One tryptophan, the only one in the target, marks this binding site, with a broad aromatic face on a strand next to a run of charged and greasy residues. The target is the hydrogenase maturation factor HypA from Gammaproteobacteria, a small metal-binding protein that helps deliver nickel to hydrogenases.

Target sequence: MHELSLCRALIDQLQQQAAVSGFSRVTQIWLEVGVLAAVVPEAMQFGFEAASHGTLAQGAQLHIIRLPAEAYCRACGVKTDIQQRYQPCPHCGEFQLEVVSGETLSVRELEVE

The binder is a nanobody, a single antibody domain, and both chains are numbered sequentially as shown.

Starting binder sequence: QVQLQESGGGLVQAGGSLRLSCAASGSISIYYRLGWYRQAPGKQRELVAHSYKDGSLEYADSVKGRFTISRDNAKNTVYLQMNSLKPEDTAVYYCNAMLQVTENLFIHYWGQGTQVTVSS

This is the structural model for those sequences.
């Protein structure tokens, strides 16, 4: 499952950060997820519970923050929110959108012990 | 392992004063924000005071004019001076340090808490 693999990568990132930042347990995680990152929040929650077992993040609360995606239209110069990577510009209708943000998944904030 | 240890809590009469200390295991100058929070039984943890790296301070409305947050970088310690204490100030007080790892990643470290009880 795509989300399970992302959860395993997240746990690896937390373990690496723990060595650098001096903590041994994670109690809460705020994860920013762009709408174009192709992530289902409910599957992410389920995958996180499975992946975190036996790790520093076992029992941690995962908070998912959905971020809007933005694109710049090269035809009319408008920056606009988008829901799909390949859609027409909502302002002018041309297929000239260049994605600026909303494709990433990243840890924003941790509570640790 | 980063550690924050609170001390200075106890029982005090209404109108009295206490000074809480939070000793950090390393330099406190690295934190973007240091602060005190409190939690009374049956309530959510709430902000009491913040001290930002740039020197700005922030207080909850309920403690303004009575409580003062301060730092001693040489001793790696954060203080909360609490004056004119009220029974409503009764709570476990927690030290919090917020580290900014990157522009987009923040880590919160919490102490274990110290009990403050204000009797009427």
């Amino acid at each position: 499952m795509h989300e399970l693999s992302l959860c395993r990568a997240l746990i690896d990132q937390l373990q690496q950060q723990a060595a650098v930042s001096g903590f041994s347990r994670v109690t809460q995680i705020w994860l920013e997820v762009g709408v174009l990152a192709a992530v289902v929040p409910e599957a992410m929650q389920f995958g996180f519970e499975a992946a975190s077992h036996g790790t520093l993040a076992q029992g941690a609360q995962l908070h998912i923050i959905r971020l809007p995606a933005e694109a710049y239209c090269r035809a009319c110069g408008v920056k606009t929110d988008i829901q799909q990577r390949y859609q027409p510009c909502p302002h002018c209708g041309e297929f000239q959108l260049e994605v600026v943000s909303g494709e990433t998944l990243s840890v924003r904030e941790l509570e640790v012990e | 392992q980063v550690q924050l240890q609170e001390s200075g809590g106890g029982l005090v009469q209404a109108g009295g004063s206490l000074r809480l200390s939070c000793a950090a295991s390393g330099s406190i100058s690295i934190y973007y924000r240091l602060g005190w929070y409190r939690q009374a039984p049956g309530k959510q943890r709430e902000l009491v005071a913040h001290s930002y790296k740039d020197g700005s301070l922030e207080y909850a409305d309920s403690v303004k004019g009575r409580f003062t947050i301060s730092r001693d970088n040489a001793k790696n310690t954060v203080y909360l001076q609490m004056n004119s204490l009220k029974p409503e100030d009764t709570a476990v007080y927690y030290c919090n340090a917020m580290l900014q790892v990157t522009e987009n990643l923040f880590i919160h470290y919490w102490g274990q808490g110290t009990q403050v009880t204000v009797s009427s």

The tryptophan is target W30. Near it runs the target strand from V107 to E113, in which acidic E109, E111 and E113 alternate with nonpolar L110 and V112. Target Q17 and S21 lie on a helix, G22 and F23 on a loop, and S24 at the start of another strand. In the starting model the third binding loop of the nanobody (CDR3) lay alongside the target strand. The backbone of binder F106 hydrogen-bonded to the backbone of target R108 and L110, and that of binder H108 to L110 and V112. Binder L105, I107 and Y109 supplied nonpolar contact, while framework residues V2 and W110 touched target G22 and E111.

All the structures and binding effects described here were computed, and only experiments could confirm them. Each mutation was made on the running best and was kept only if the prediction improved.

Trial 1 tested I107→V in CDR3. Effect on predicted affinity, I107→V: detrimental, and by a large margin, so I107 stayed. In the running best this side chain lay against target Q17, F23, L110 and V112, a mostly nonpolar pocket. The valine variant gave no trustworthy placement of the complex, so its contacts could not be read. Valine is one carbon shorter, and the likely reason is that it filled the pocket less well.

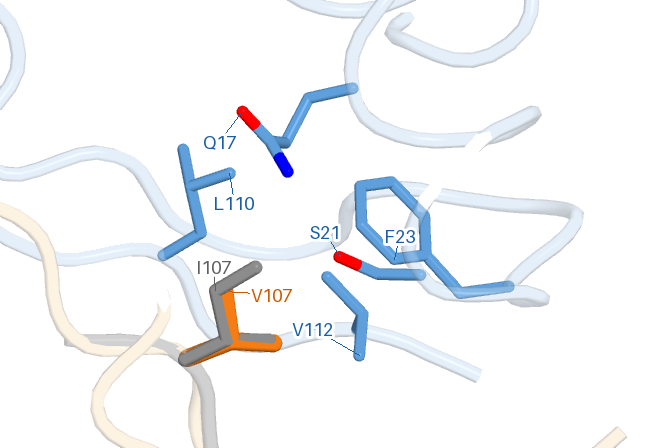
Close-up of I107→V, with the old side chain gray, the new one orange and target residues Q17, S21, F23, L110 and V112 blue. Only one of the repeated predictions is pictured each time, with dashes for its possible hydrogen bonds; the description keeps to bonds found in a majority of the models.

Trial 2 tested L105→I, also in CDR3. After L105→I, the binder was predicted to hold on to the target more loosely than the running best did, and the mutation was dropped. L105 had rested against target Q17 and V107. With isoleucine the model was too uncertain to show what replaced those contacts. The two side chains are equally greasy and equal in size, so the difference probably lay in their shape, isoleucine being branched closer to the backbone.

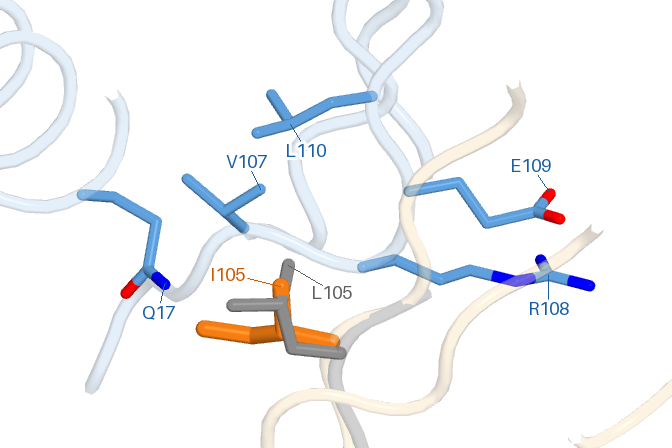
Close-up of L105→I beside target residues Q17, V107, R108, E109 and L110.

Trial 3 tested V101→D, earlier in CDR3. Relative to the running best, V101→D seemed to disfavor complex formation strongly in the prediction, and V101 was retained. The valine had only grazed target Q17 and S21, and the aspartate variant yielded no reliable pose. Since so little contact was at stake, the contacts alone do not explain so large a loss. A charge in place of a nonpolar side chain may have been poorly tolerated there.

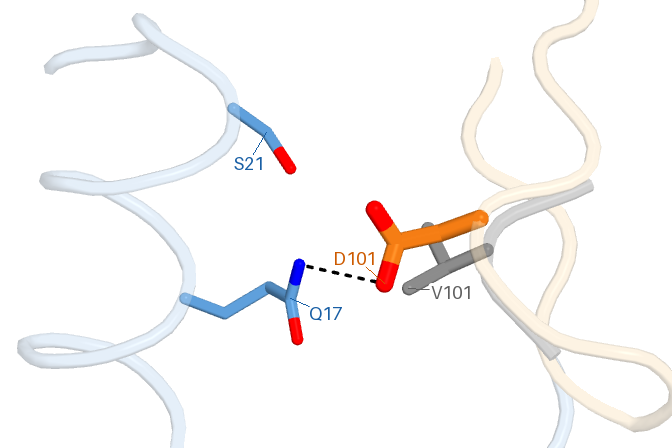
Close-up of V101→D, with target residues Q17 and S21 drawn.

Trial 4 tested N104→E, next to L105. N104→E was predicted to render the binder about as potent as the running best at binding the target, and it was not carried forward. Both the asparagine and the glutamate merely skimmed target V107 and R108. The new negative charge sat near a positively charged target residue but formed no salt bridge with it, which fits the lack of any clear effect.

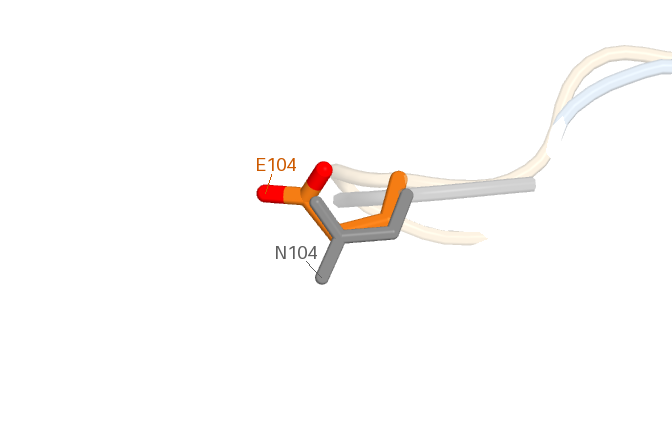
Close-up of N104→E, where no target residue is close enough to be drawn.

Trial 5 returned to L105, this time with L105→G. For the L105→G variant, binding was expected to be much weaker than the running best's, and leucine was kept. The contacts of L105 with target Q17 and V107 depended on its side chain, which glycine lacks. No dependable pose emerged for the variant. Loss of nonpolar bulk is the simplest explanation, perhaps helped by the extra flexibility that glycine gives a loop.

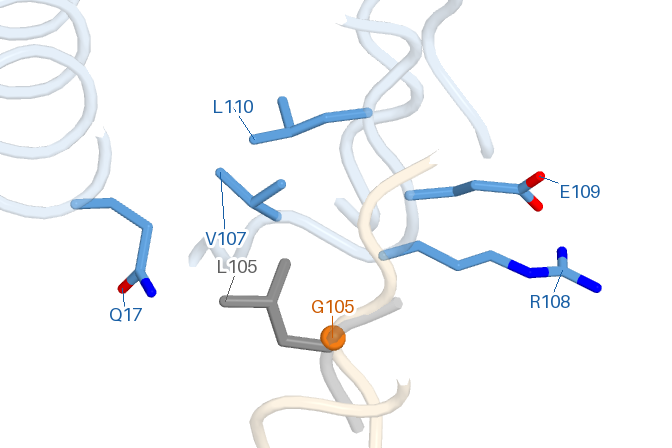
Close-up of L105→G beside target residues Q17, V107, R108, E109 and L110.

Trial 6 tested H108→R, in the part of CDR3 paired with the target strand. Effect on predicted affinity, H108→R: beneficial, and by a large margin, so the arginine joined the running best. The histidine had hydrogen-bonded to target E109 and lain against E109 and E111. The arginine formed a salt bridge with E109 and reached W30 while still touching E111, and the backbone bonds to L110 and V112 persisted. Elsewhere, binder F106 gained contact with E109, whereas V2 lost its backbone bond to G22, I107 its contact with Q17, and Y109 its hydrogen bond to the backbone of S21. The gain probably came from a long, positively charged side chain meeting an acidic strand, and it outweighed those losses.

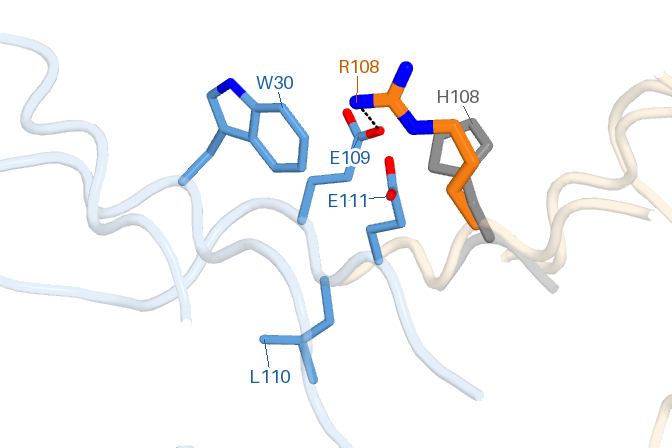
Close-up of H108→R, with target residues W30, E109, L110 and E111 drawn.

Trial 7 tested M98→A, at the start of CDR3. After M98→A, the binder was predicted to hold on to the target more loosely than the running best did, and M98 remained. The methionine had only brushed target E109, and the alanine had no lasting contact with the target at all. Alanine is much shorter, so the loss of even this marginal contact may have mattered.

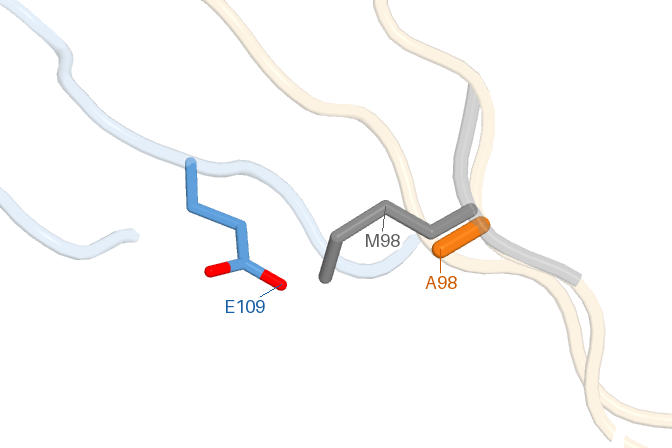
Close-up of M98→A, with target residue E109 drawn.

Trial 8 tested M98→K at the same position. Relative to the running best, M98→K seemed to favor complex formation with the target in the prediction, and the lysine was carried forward. Where methionine had just brushed target E109, lysine lay against it and formed a salt bridge. No other listed contact changed, so opposite charge is a reasonable explanation. E109 now had two positively charged binder residues beside it, K98 and R108.

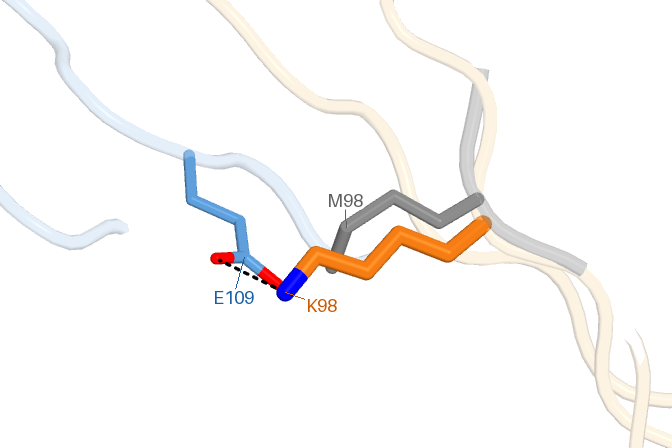
Close-up of M98→K, with target residue E109 drawn.

Trial 9 tested R108→S in the binder. R108→S was predicted to render the binder far less potent than the running best at binding the target, so the arginine stayed. By then binder R108 touched target W30, E109 and E111 as well as forming its salt bridge with E109. Serine kept only the backbone bonds to L110 and V112. It is short and uncharged, and the backbone pairing by itself apparently could not make up for the missing side chain.

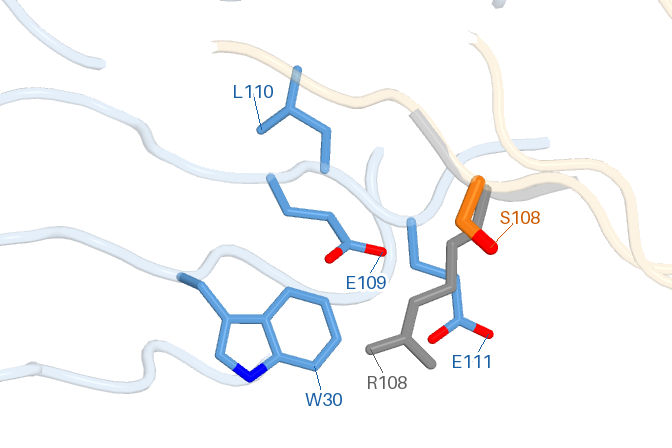
Close-up of R108→S in the binder, with target residues W30, E109, L110 and E111 drawn.

Trial 10 tested R108→N at the same binder position. For the R108→N variant, binding was expected to be much weaker than the running best's, and the mutation was discarded. Asparagine kept the backbone bonds and hydrogen-bonded to target E109, but lost the salt bridge and the contact with W30 and E111. Binder V2 regained its bond to G22 and Y109 its bond to the backbone of S21, while L105 moved off Q17. A neutral hydrogen bond seemed a poor substitute for the charge and reach of arginine.

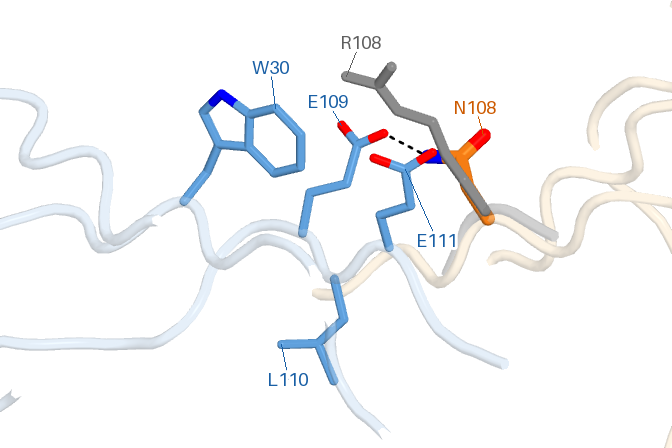
Close-up of R108→N in the binder, with target residues W30, E109, L110 and E111 drawn.

Trial 11 tested R108→M, again in the binder. Effect on predicted affinity, R108→M: detrimental, and by a large margin, so arginine was retained. Methionine is long enough to have kept the contacts with target W30 and E111, and the backbone bonds held too. What disappeared was the contact and salt bridge with E109. This points to the positive charge, beyond mere length, as important here.

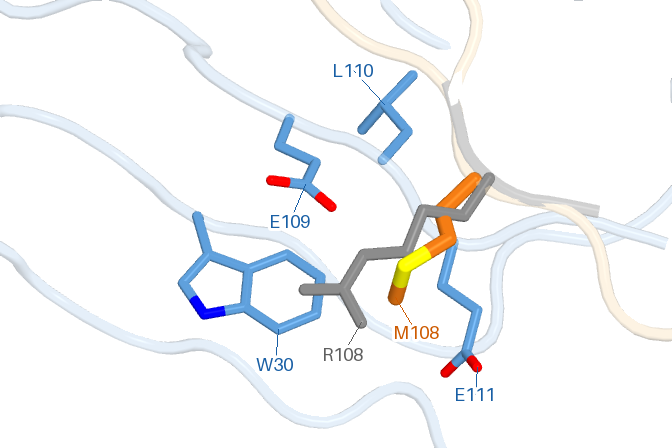
Close-up of R108→M in the binder, with target residues W30, E109, L110 and E111 drawn.

Trial 12 tested I107→M. After I107→M, the binder was predicted to hold on to the target more loosely than the running best did, and isoleucine was kept. The methionine preserved the contacts with target F23, L110 and V112 and added one with S21. The listed contacts therefore do not explain the loss.

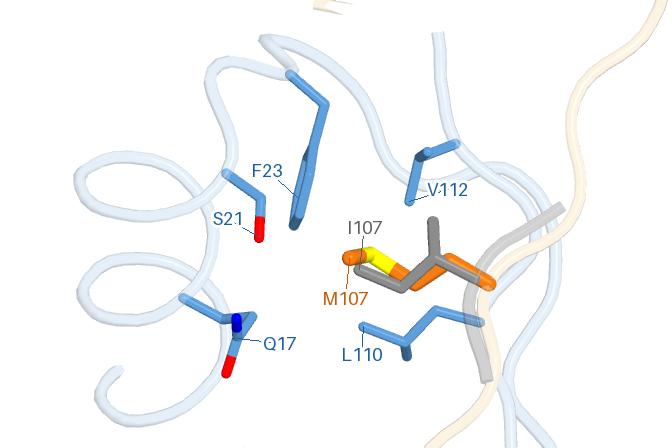
Close-up of I107→M, with target residues Q17, S21, F23, L110 and V112 drawn.

Trial 13 tested R108→W in the binder. Relative to the running best, R108→W seemed to disfavor complex formation strongly in the prediction, and it was not adopted. Tryptophan stayed against target W30 and E111 and kept the backbone bonds, and binder I107 regained contact with Q17. The salt bridge with E109 was gone, however, and a large aromatic surface evidently did not compensate for the lost charge.

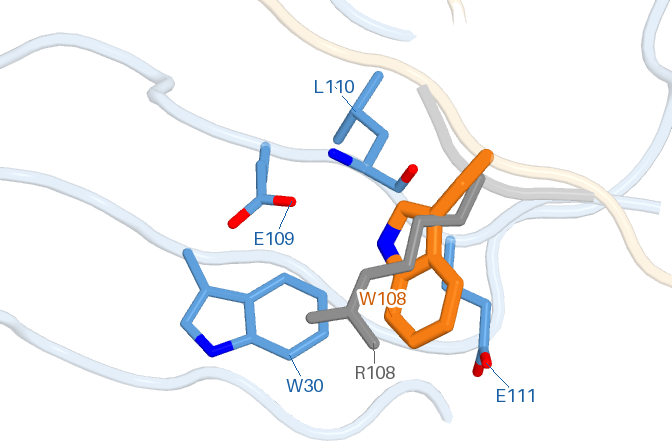
Close-up of R108→W in the binder, with target residues W30, E109, L110 and E111 drawn.

Trial 14 tested L105→F. L105→F was predicted to render the binder more potent than the running best at binding the target, and phenylalanine was carried forward. It kept the leucine's contacts with target Q17 and V107 and added L110. Binder V2 also recovered its contact and backbone bond with G22, and I107 its contact with Q17, while Q1 left G22 and R108 left E111. The larger aromatic ring probably covered more nonpolar surface, though the shifts elsewhere may have contributed.

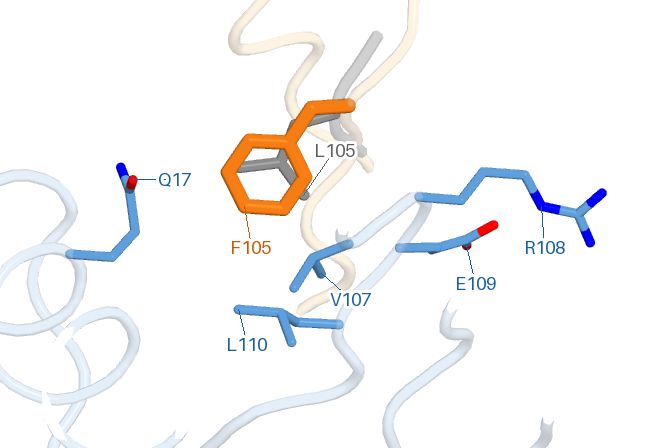
Close-up of L105→F beside target residues Q17, V107, R108, E109 and L110.

Trial 15 tested F105→Y. For the F105→Y variant, binding was expected to be weaker than the running best's, and phenylalanine stayed. Tyrosine kept every contact of the ring and gained a hydrogen bond to target Q17, so the contacts do not account for the result. One possibility is that the added polar hydroxyl cost more in lost water contact than the new bond returned.

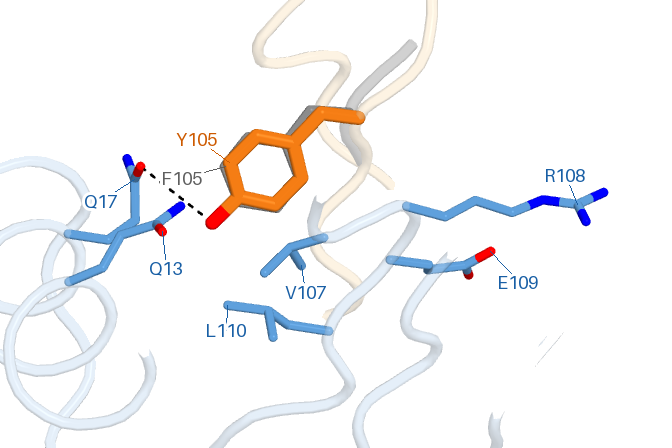
Close-up of F105→Y, with target residues Q13, Q17, V107, R108, E109 and L110 drawn.

Trial 16 tested F106→Y. Effect on predicted affinity, F106→Y: none of note, and the running best was unchanged. Both residues lay against target E109, and both used their backbone to bond with R108 and L110. The extra hydroxyl made no listed contact, consistent with a neutral result.

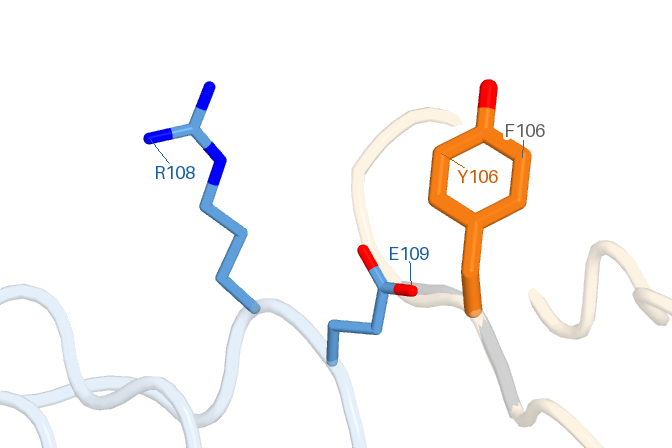
Close-up of F106→Y, with target residues R108 and E109 drawn.

Trial 17 tested V101→Y. After V101→Y, the binder was predicted to hold on to the target much more loosely than the running best did, and valine was kept. The valine had only skirted target Q17, whereas tyrosine hydrogen-bonded to S21. Meanwhile binder Q1 lost contact with F23, and V2 lost both its contact and its backbone bond with G22. The bulky ring may have disturbed this neighboring edge of the interface.

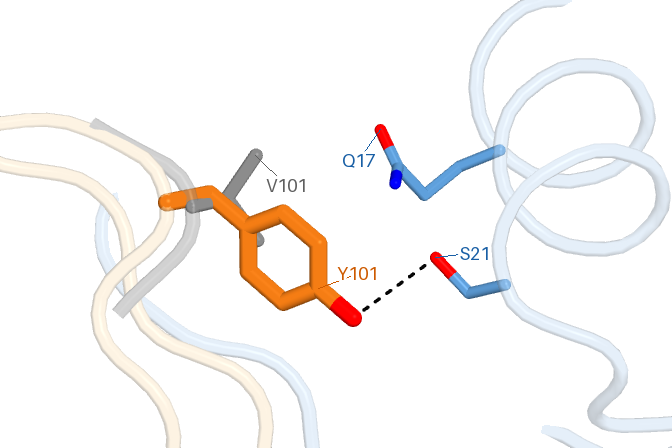
Close-up of V101→Y, with target residues Q17 and S21 drawn.

Trial 18 tested Y109→F in the binder. Relative to the running best, Y109→F seemed to leave complex formation with the target essentially unaffected in the prediction, and it was not carried forward. The aromatic ring stayed against target F23 and V112, and only the hydrogen bond to the backbone of S21 was lost. That bond apparently contributed little.

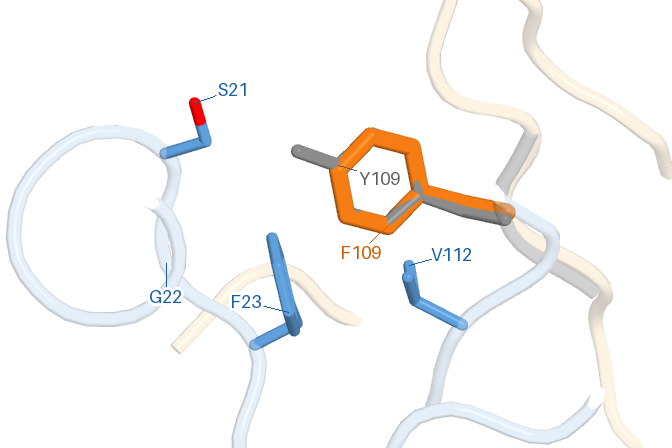
Close-up of Y109→F in the binder, with target residues S21, G22, F23 and V112 drawn.

Trial 19 tested V101→I. V101→I was predicted to render the binder less potent than the running best at binding the target, and valine stayed. Isoleucine, like valine, came only marginally near target Q17. Binder V2 again lost its contact and bond with G22, and I107 lost its contact with F23. Even one extra carbon may have been too much bulk here.

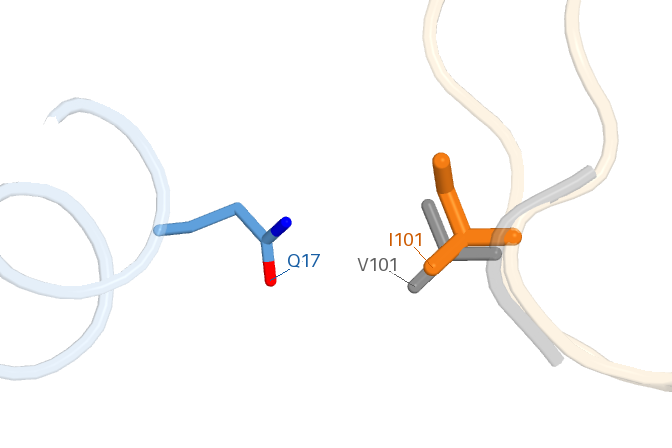
Close-up of V101→I, with target residue Q17 drawn.

The overall best was therefore the design from trial 14, carrying H108→R, M98→K and L105→F, and it was predicted to bind far better than the starting design.

Final binder sequence: QVQLQESGGGLVQAGGSLRLSCAASGSISIYYRLGWYRQAPGKQRELVAHSYKDGSLEYADSVKGRFTISRDNAKNTVYLQMNSLKPEDTAVYYCNAKLQVTENFFIRYWGQGTQVTVSS

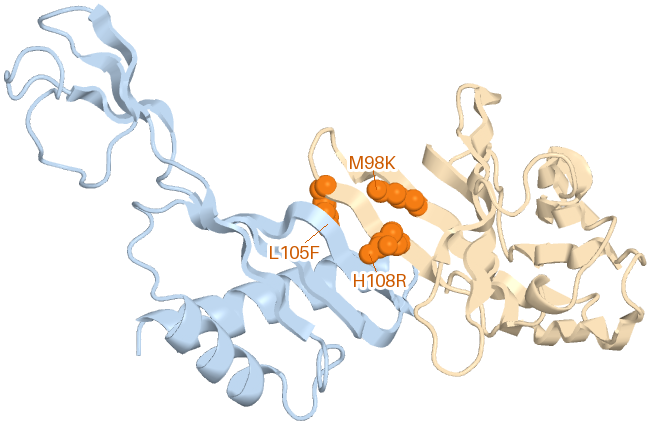
The whole final complex, with the target pale blue, the binder pale orange and the side chains that differ from the start, K98, F105 and R108, as orange spheres.

In the final model, binder R108 bridged to both target E109 and E111 and lay against W30, while K98 also bridged to E109. The predictions favored answering this acidic strand with positive charge. At binder position 108, arginine surpassed histidine, and serine, asparagine, methionine and tryptophan all fell far behind arginine; lysine was not tried there. At position 98, lysine was preferred to methionine, and methionine to alanine, although lysine was tested only with R108 already in place.

Position 105 called for a large, purely nonpolar side chain: phenylalanine did better than leucine, while isoleucine and glycine did worse than leucine, and tyrosine worse than phenylalanine. Position 107 favored isoleucine over both valine and methionine, which suggests a close fit against target F23, L110 and V112. Position 101 was best left as valine, since aspartate, tyrosine and isoleucine were all predicted to weaken binding even though valine itself made little contact.

Other positions were more forgiving. Phenylalanine and tyrosine were interchangeable at 106 and at 109, where an aromatic ring was present in every variant tried, and asparagine and glutamate were equivalent at 104. The backbone pairing of binder residues 106 and 108 with the target strand is worth preserving, but it did not rescue poor side chains at 108. What the predictions advised against was an uncharged residue at 108, lost bulk at 105 or 107, and added size or charge at 101. An extra hydrogen bond was no guarantee of improvement, as tyrosine showed at both 101 and 105.